# Side chain by side chain: a minibinder for a bacterial iron-sulfur subunit

The target is the iron-sulfur subunit of a bacterial ubiquinol-cytochrome c reductase, and the binder is a 63-residue miniprotein.

Target sequence: MQDKDKTRRKVLIGLTSAVGLSGLPFAATPFIAAWNPSAKAKAAGAAVKLDVSKMQYGQQIQVSWRKQPVFIVRHTEESIASLDLALPKLADPNSDQIEEPYRGLNPSRSKSPEYSVFSGVCTHLGCAPKYFPEIEPKPWDATWNGGFFCPCHGSMFDIVGRVFKGVPAPTNLIVPPHMFDGSILTIGEDKEL

Starting design: DEEYYALVIYKDGSYDYYILQKIGDYFYVLDKIQKAKLFEEYEYVGEVYNEDGDLVFIYKPKQ

Backbone model:
Amino acid sequence: MQDKDKTRRKVLIGLTSAVGLSGLPFAATPFIAAWNPSAKAKAAGAAVKLDVSKMQYGQQIQVSWRKQPVFIVRHTEESIASLDLALPKLADPNSDQIEEPYRGLNPSRSKSPEYSVFSGVCTHLGCAPKYFPEIEPKPWDATWNGGFFCPCHGSMFDIVGRVFKGVPAPTNLIVPPHMFDGSILTIGEDKEL
Amino acid sequence: DEEYYALVIYKDGSYDYYILQKIGDYFYVLDKIQKAKLFEEYEYVGEVYNEDGDLVFIYKPKQ
Repeated sequence: MQDKDKTRRKVLIGLTSAVGLSGLPFAATPFIAAWNPSAKAKAAGAAVKLDVSKMQYGQQIQVSWRKQPVFIVRHTEESIASLDLALPKLADPNSDQIEEPYRGLNPSRSKSPEYSVFSGVCTHLGCAPKYFPEIEPKPWDATWNGGFFCPCHGSMFDIVGRVFKGVPAPTNLIVPPHMFDGSILTIGEDKEL
Repeated sequence: DEEYYALVIYKDGSYDYYILQKIGDYFYVLDKIQKAKLFEEYEYVGEVYNEDGDLVFIYKPKQ
């Protein structure tokens, strides 16, 4: 056996955006895409509704709103209780540098104590951060307590989307207007705002 | 002649850095390396999952 590389790993370039890994609860009706360009443009800007009770605890999913990814995280009581572990690392723990629609309402930065809703667009140059919920050493942070890592330039955020010190991203991930009616989350509207 | 870099994140939370060679639509591991100045000299290309299901972030030299 002279093949020194018979165990050579293959790494496939696929269409591996976070959309395919997080699921697409918004895309249940494919016939909308073939309707017409005007309807497609309206649907792309329309509010997005989904039933978040189907999310598992600790799960993060992504939906598309205004042609941008929006992340939804269903927190455990343990993960919410652990938010203080990230505090020393945060550049803007109270989101003073951005417009924060639900400031002080919940540790989740949302209208729900259990669910976070925030933009999946890194505030540096617009890459999509990737969710790593594990509390364990990571190549980007030896004391990682869960959060989001942006592979483009190494920006880091906690599990509720608050940016770390010393990273290229300048601000926390943006929380869009949203509302809950029971377990139904609507993104892009908040009639109380 | 174009070499790519990979950060592979294993299911047990460990990780490794590799140099890759692109042949057609596939990347092949050329060598295992220590951490490089990944964001200073390289730009992010994308992510894939390898045959074992590990997450791989792929980078290429800046133009």

Every structure here is computed, and every effect on binding is a call based on a predicted interface, with nothing measured.

The binder has five strands. Its Leu7, Ile9 and Tyr15 meet the target's Phe132 and the loop from Lys138 to Trp140. Binder residues Phe39, Tyr44 and Tyr59 gather around the target's Pro151 to Gly154, while Glu47, Leu55 and Phe57 lie against target Lys130. Parts of the binder's third and fourth strands also touch target Arg9 to Leu12.

Each round makes one or more swaps in the working design, the best version so far.

## Round 1: Leu55 to Glu

The binder's Leu55, on the fifth strand, rests against target Lys130 and Phe132. Swapping it for Glu is predicted to make a looser binder, so the working design stays.

Glu55 keeps Phe132 but loses Lys130, despite their opposite charges, and the binder moves, parting its Tyr15 from target Lys138. Leucine probably offers a better surface for the aromatic ring and the lysine's hydrocarbon stem.

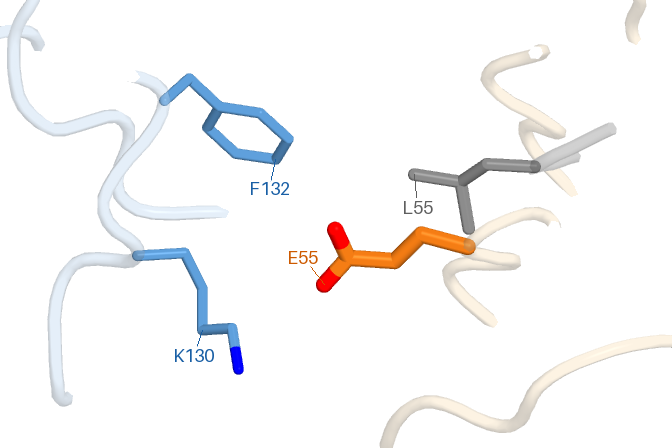
Leu55 to Glu beside target Lys130 and Phe132, with the old side chain gray, the new one orange and target residues blue. In every panel, a dashed line is a polar contact in that particular model; the text goes by what most predictions agree on, which may be fewer bonds.

## Round 2: Leu30 to Phe, Glu47 to Gln, Tyr59 to Phe

Binder Leu30 has no lasting target contact, Glu47 forms a salt bridge with target Lys130, and Tyr59 hydrogen-bonds to the backbone of target Pro151. The predicted interaction loses a great deal of strength, and the swaps are dropped.

The model cannot place this variant reliably. Gln lacks the charge for the salt bridge and Phe the hydroxyl for the hydrogen bond, but neither loss is tested alone.

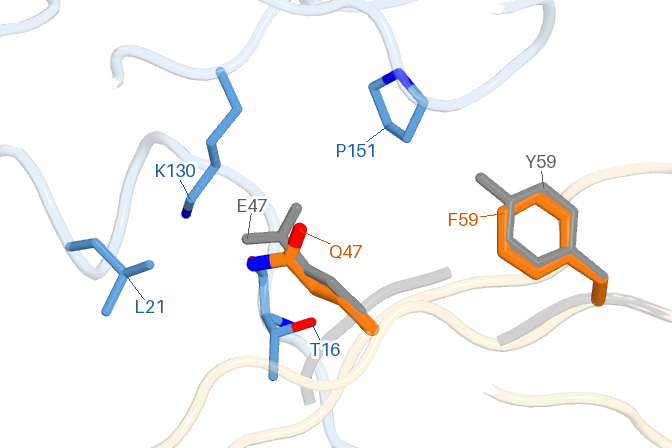
Glu47 to Gln and Tyr59 to Phe, overlaid on the earlier pose near target Lys130 and Pro151.

## Round 3: Tyr15 to Trp

On the binder's second strand, Tyr15 lies against target Lys138 and Pro139. Against the working design, Trp wins on predicted binding, and it is carried forward.

Trp15 keeps those contacts and adds target Pro137. Proline rings sit well on aromatic faces, and the broader indole probably covers more of this loop.

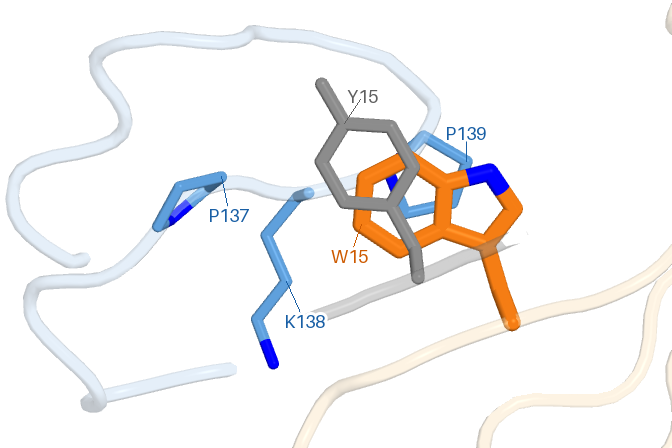
Tyr15 to Trp with target Pro137, Lys138 and Pro139.

## Round 4: Tyr5 to Glu

Tyr5, on the binder's first strand, makes no consistent contact with the target. With Glu here, predicted affinity falls sharply, so Tyr stays.

No dependable binding pose emerges. Since Tyr5 has no interface contact to lose, the contacts do not explain the drop.

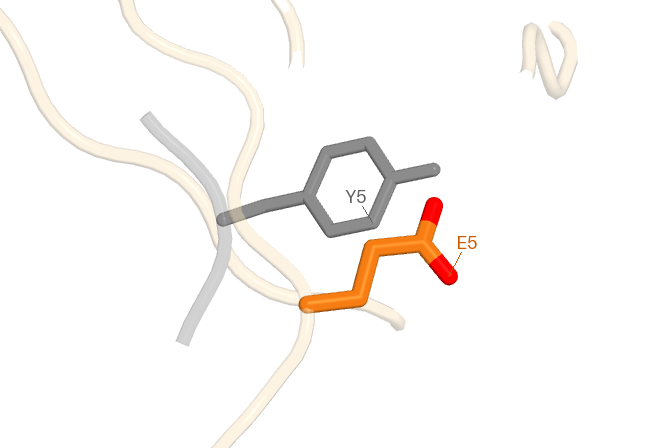
Tyr5 to Glu, overlaid on the earlier pose, with no target residue close enough to draw.

## Round 5: Phe27 to Met

The binder's Phe27, on the third strand, only grazes target Gly14 and Leu15 in the working design. Given Met, the binder is expected to bind about as well, and Phe is retained.

Met27 brushes target Val11 and Leu12 instead. Another sizeable hydrophobic side chain seems able to fill this role.

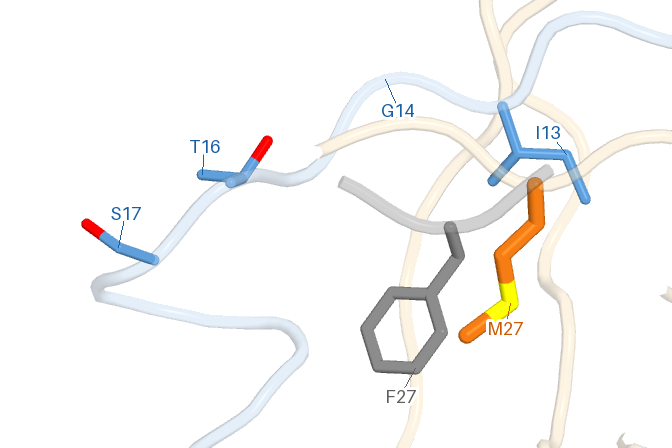
Phe27 to Met near target Ile13, Gly14, Thr16 and Ser17.

## Round 6: Tyr44 to Asp

Binder Tyr44, on the fourth strand, sits against target Pro151 and Cys152. Asp is predicted to make a much looser binder and is discarded.

The complex no longer settles into a trustworthy arrangement. A short, charged side chain is probably a poor substitute for a ring covering these largely nonpolar residues.

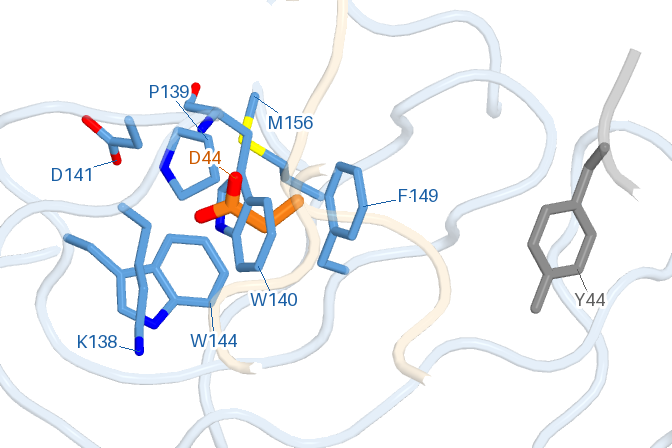
Tyr44 to Asp, overlaid on the earlier pose, with target residues including Pro139, Trp140 and Phe149.

## Round 7: Leu7 to Met, Asp16 to Tyr, Asp52 to Glu

The binder's Leu7 touches target Pro139, while its Asp16 and Asp52 have no regular partners on the target. The modelled interaction weakens greatly, leaving the working design unchanged.

The variant's placement is uncertain. Flexible Met may fit the proline less snugly than Leu, though either of the other swaps could be responsible.

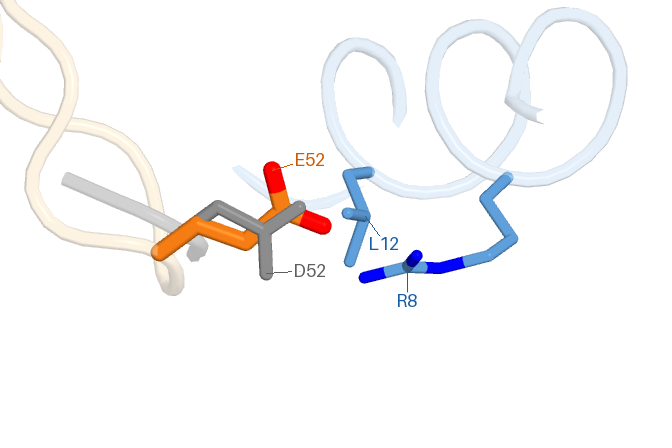
Asp52 to Glu, overlaid on the earlier pose near target Arg8 and Leu12.

## Round 8: Tyr17 to Met, Val48 to Arg, Asn50 to Ser

Binder Val48 rests on target Ala18 in the working design, while Tyr17 and Asn50 skim target Pro139 and Leu12, respectively. The trio loses on computed binding by a wide margin and is set aside.

Met17 has no stable contact, and Arg48 and Ser50 only brush the target between Gly14 and Val19. The binder also repositions, taking its Trp15 off target Pro137 and Lys138, which may account for part of the loss.

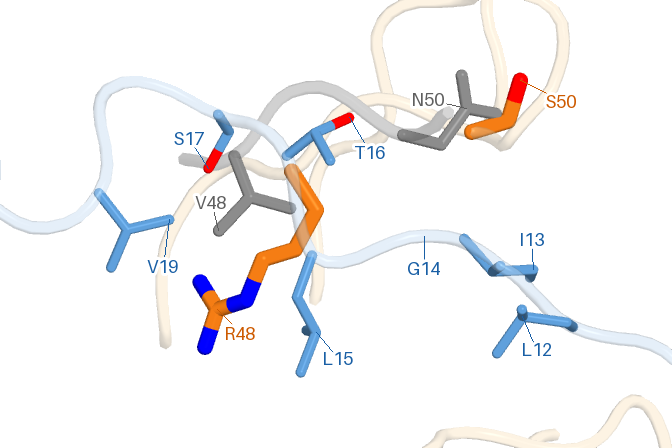
Val48 to Arg and Asn50 to Ser along target Leu12 to Ser17 and Val19.

## Round 9: Val48 to Thr

Here the binder's Val48, the neighbor of target Ala18, changes alone. Predicted affinity holds about steady with Thr, and Val stays.

Thr48 hydrogen-bonds to the backbone of target Gly14, and binder Asn50 gains contact with target Val11. Thr is shaped much like Val, and its new bond may simply offset the lost nonpolar contact.

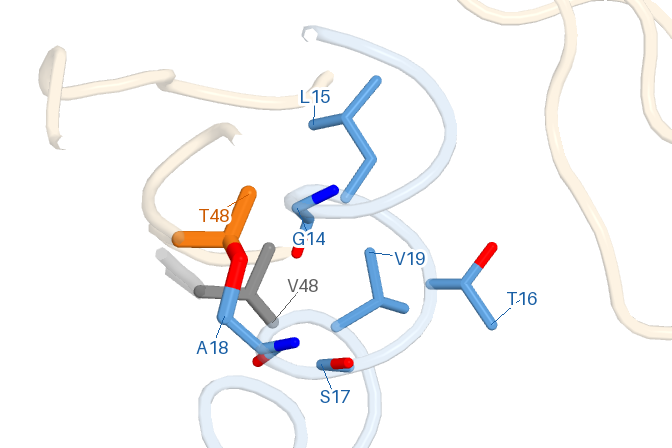
Val48 to Thr beside target Gly14 to Val19.

## Round 10: Trp15 to Phe, Phe27 to Tyr, Phe39 to Leu

Binder Trp15 covers target Pro137 to Pro139, Phe27 grazes target Gly14 and Leu15, and Phe39 lies against target Cys152, His153 and Gly154. With these swaps the binder is predicted to bind worse, so none is kept.

The pose changes, and Tyr27 settles against target Leu15. However, Phe15 misses Pro137 and Leu39 only skims its patch. The smaller side chains plausibly cover too little, though their effects cannot be separated.

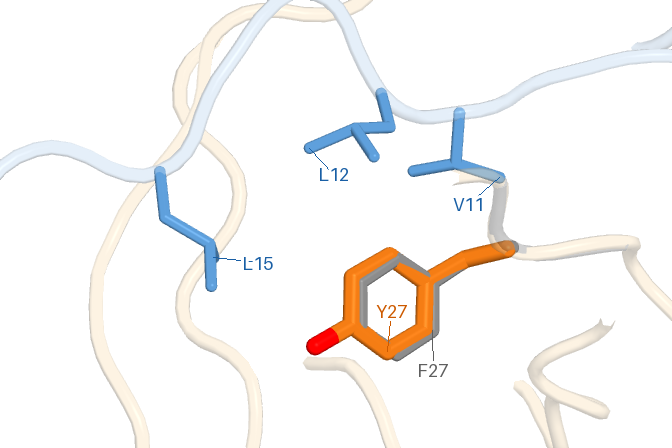
Phe27 to Tyr near target Val11, Leu12 and Leu15, with the old binder overlaid on the new pose.

## Round 11: Ala6 to Ser, Tyr26 to Glu, Val48 to Leu

The binder's Ala6 has no persistent target contact, Tyr26 lightly touches target Thr16, and Val48 meets target Ala18. These swaps are expected to make a far looser binder and are not carried forward.

There is no reliable pose to inspect. Leu and Glu generally favor strands less than Val and Tyr do, so the binder's sheet may suffer, but the cause remains open.

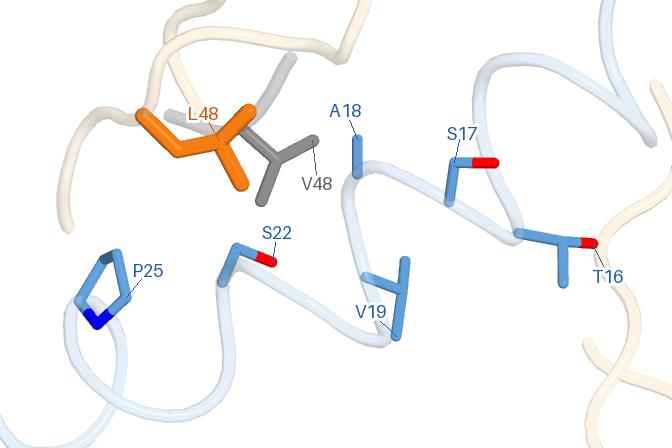
Val48 to Leu near target Thr16 to Val19, Ser22 and Pro25.

## Round 12: Phe57 to Val

On the binder's fifth strand, Phe57 reaches target Lys130, Phe132, Phe149 and Pro151. The Val variant's predicted interaction is much weaker, so Phe remains.

Val57 holds only Pro151. As the binder shifts, its Phe39 loses target Cys152, Glu47 loses its packing against Lys130, and Leu55 loses Phe132. The large ring appears to fill a central space and help seat its neighbors.

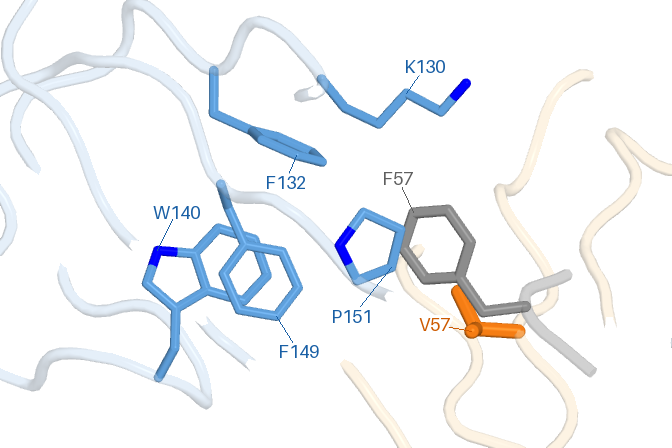
Phe57 to Val among target Lys130, Phe132, Trp140, Phe149 and Pro151.

## Round 13: Gly13 to Asp, Val29 to Phe, Glu51 to Met

Binder Gly13 just reaches target Glu136 and Pro137, Val29 has no firm contact in the working design, and Glu51 brushes target Leu12. The combination loses heavily on modelled binding and is dropped.

In an altered pose, Phe29 meets target Ile13 and Met51 meets Leu12. Asp13 forms a salt bridge with target Lys138 but also sits close to Glu134 and Glu136. Repulsion between these acids could outweigh the new contacts, although Asp13 is never tested alone.

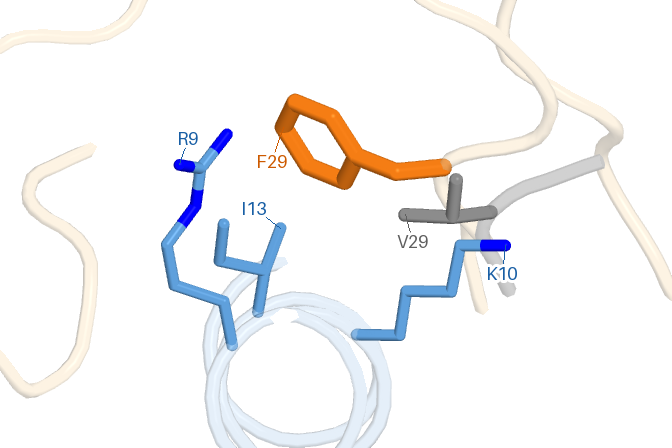
Val29 to Phe beside target Arg9, Lys10 and Ile13.

## Round 14: Tyr5 to Glu, Ile33 to Val, Ala36 to Pro

The binder's Tyr5 and Ile33 lie on strands and Ala36 in a loop, all without sustained target contact. Predicted affinity improves, and this variant becomes the working design.

The new residues also stay off the target, but binder Leu7 gains contact with target Trp140. The benefit is presumably indirect, perhaps through Pro36 stiffening its loop. Glu5 alone fared very badly in round 4, so its effect evidently depends on one or both accompanying swaps.

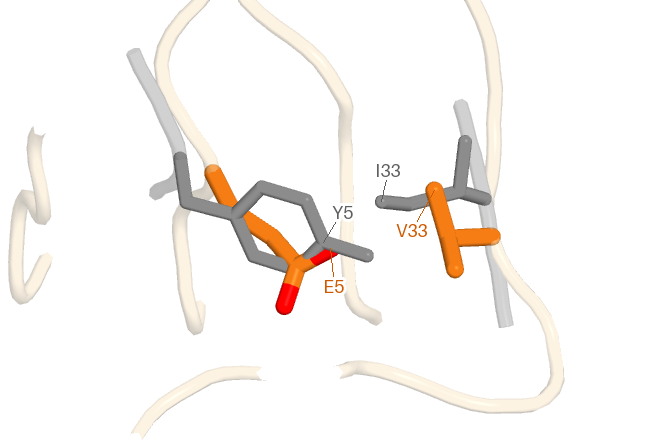
Tyr5 to Glu and Ile33 to Val, with no target residue near enough to draw.

## Round 15: Tyr10 to Gly, Leu20 to Phe, Asp52 to Met

None of the binder's Tyr10, Leu20 and Asp52 regularly touches the target. With all three swapped, it is expected to bind much worse, and the working design stands.

The model finds no convincing placement, and the contacts offer no explanation. Flexible Gly within the first strand might destabilize the binder's own sheet.

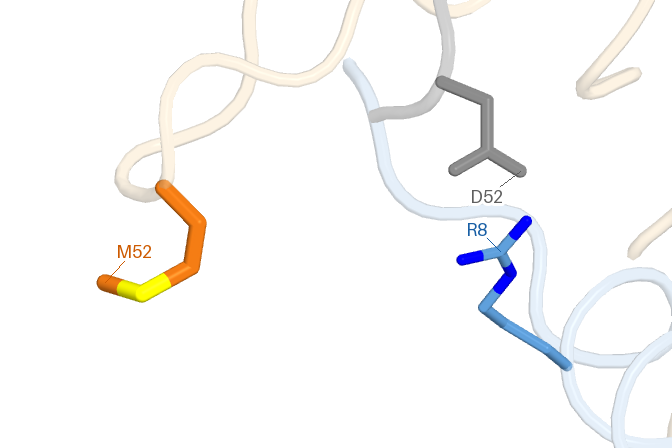
Asp52 to Met, overlaid on the earlier pose near target Arg8.

## Round 16: Tyr44 to Ile, Glu47 to Phe, Leu55 to Val

Binder Tyr44 lies on target Pro151 and Cys152, Glu47 touches target Gly20 and pairs with Lys130, and Leu55 meets Lys130 and Phe132. The swaps are predicted to make a much looser binder and are discarded.

The binding geometry becomes unreliable. Losing a ring, a salt bridge and some of leucine's reach together probably removes too much support, echoing rounds 1, 2 and 6.

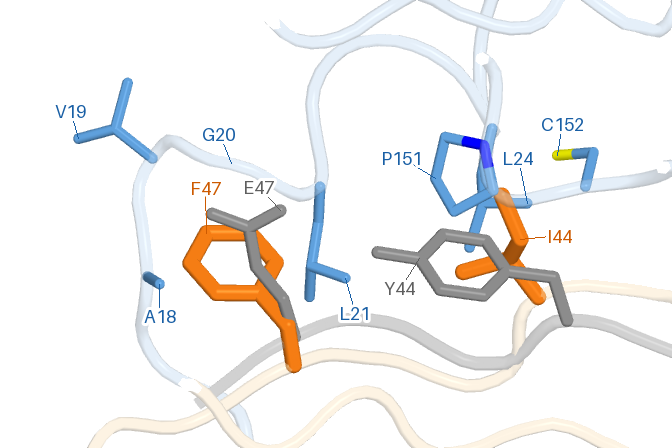
Glu47 to Phe and Tyr44 to Ile, overlaid on the earlier pose near target Ala18 to Leu21, Pro151 and Cys152.

## Round 17: Phe27 to Ser

The binder's Phe27 now lightly touches target Leu12, Ile13 and Gly14. With Ser, the computed interaction loses much of its strength, so Phe stays.

The binder moves, and Ser27 only grazes Leu12. Since Met was tolerated in round 5, hydrophobic bulk seems to matter more than a ring, possibly for the binder's own packing.

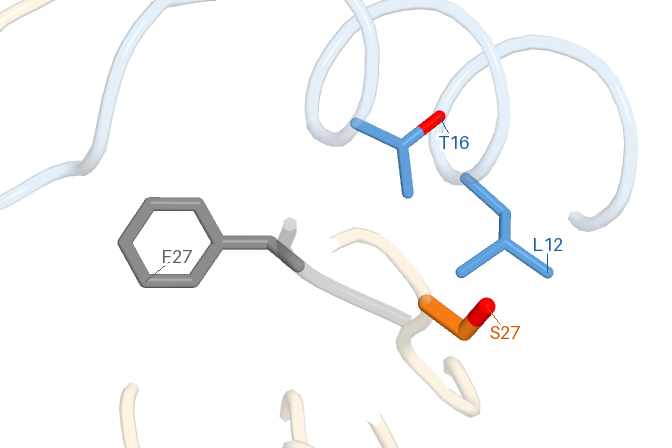
Phe27 to Ser near target Leu12 and Thr16, with the old binder overlaid on the new pose.

## Round 18: Gly46 to Ser

Gly46, on the binder's fourth strand, makes glancing contact with target Leu21. Ser roughly ties on predicted binding, and Gly is retained.

Ser46 brushes target Leu15 instead. There appears to be room for a small side chain, but little for it to grip.

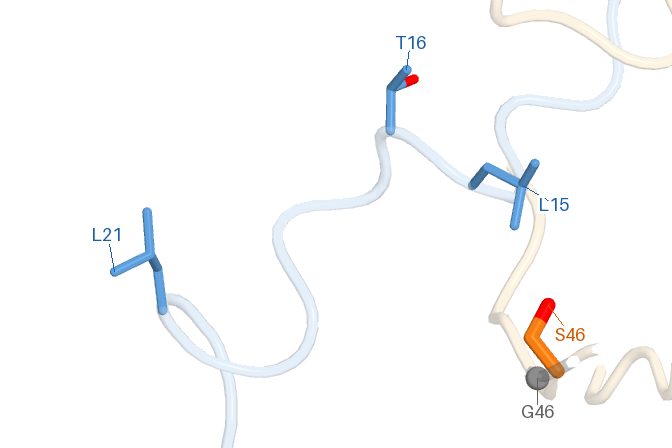
Gly46 to Ser near target Leu15, Thr16 and Leu21.

## The final design

The best design is the one from round 14, combining Tyr15 to Trp with Tyr5 to Glu, Ile33 to Val and Ala36 to Pro. It is predicted to bind far better than the start, with a confidently modelled interface.

Final sequence: DEEYEALVIYKDGSWDYYILQKIGDYFYVLDKVQKPKLFEEYEYVGEVYNEDGDLVFIYKPKQ

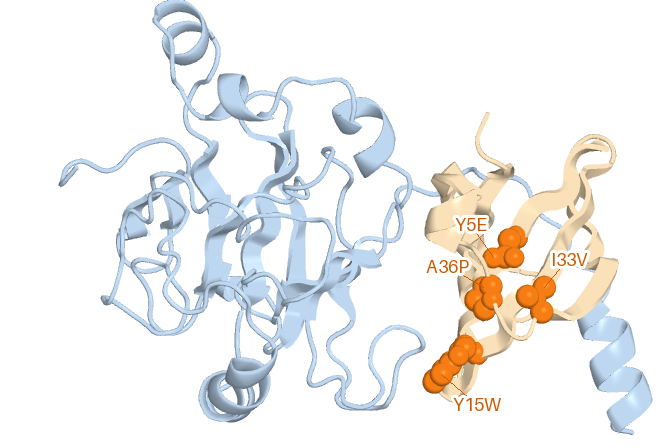
The final complex, with the target pale blue, the binder pale orange and side chains that differ from the start as orange spheres.

## What this target wants

The predictions favor aromatic and nonpolar coverage of the target between Lys130 and Gly154. On the binder, that means a large ring at 57 against target Phe132, Phe149 and Pro151, Tyr44 over Pro151 and Cys152, Leu55 beside Lys130 and Phe132, and a broad Trp15 along Pro137 to Pro139.

Binder Leu7, Ile9 and Phe39 extend this surface, while Glu47's salt bridge to target Lys130 and Tyr59's hydrogen bond to the Pro151 backbone add polar anchors. These look worth preserving, though none was changed alone.

Contacts with the target's N-terminal segment vary between models and look less dependable. There, binder position 48 accepts Val or Thr and 46 accepts Gly or Ser, but 27 seems to need hydrophobic bulk.

The predictions argue against shrinking binder positions 27 and 57, putting acids at 44 or 55 and, more tentatively, placing an acid near target Glu134 and Glu136. They also favor judging distant swaps in context, since Glu5 is harmful alone yet belongs to the best design.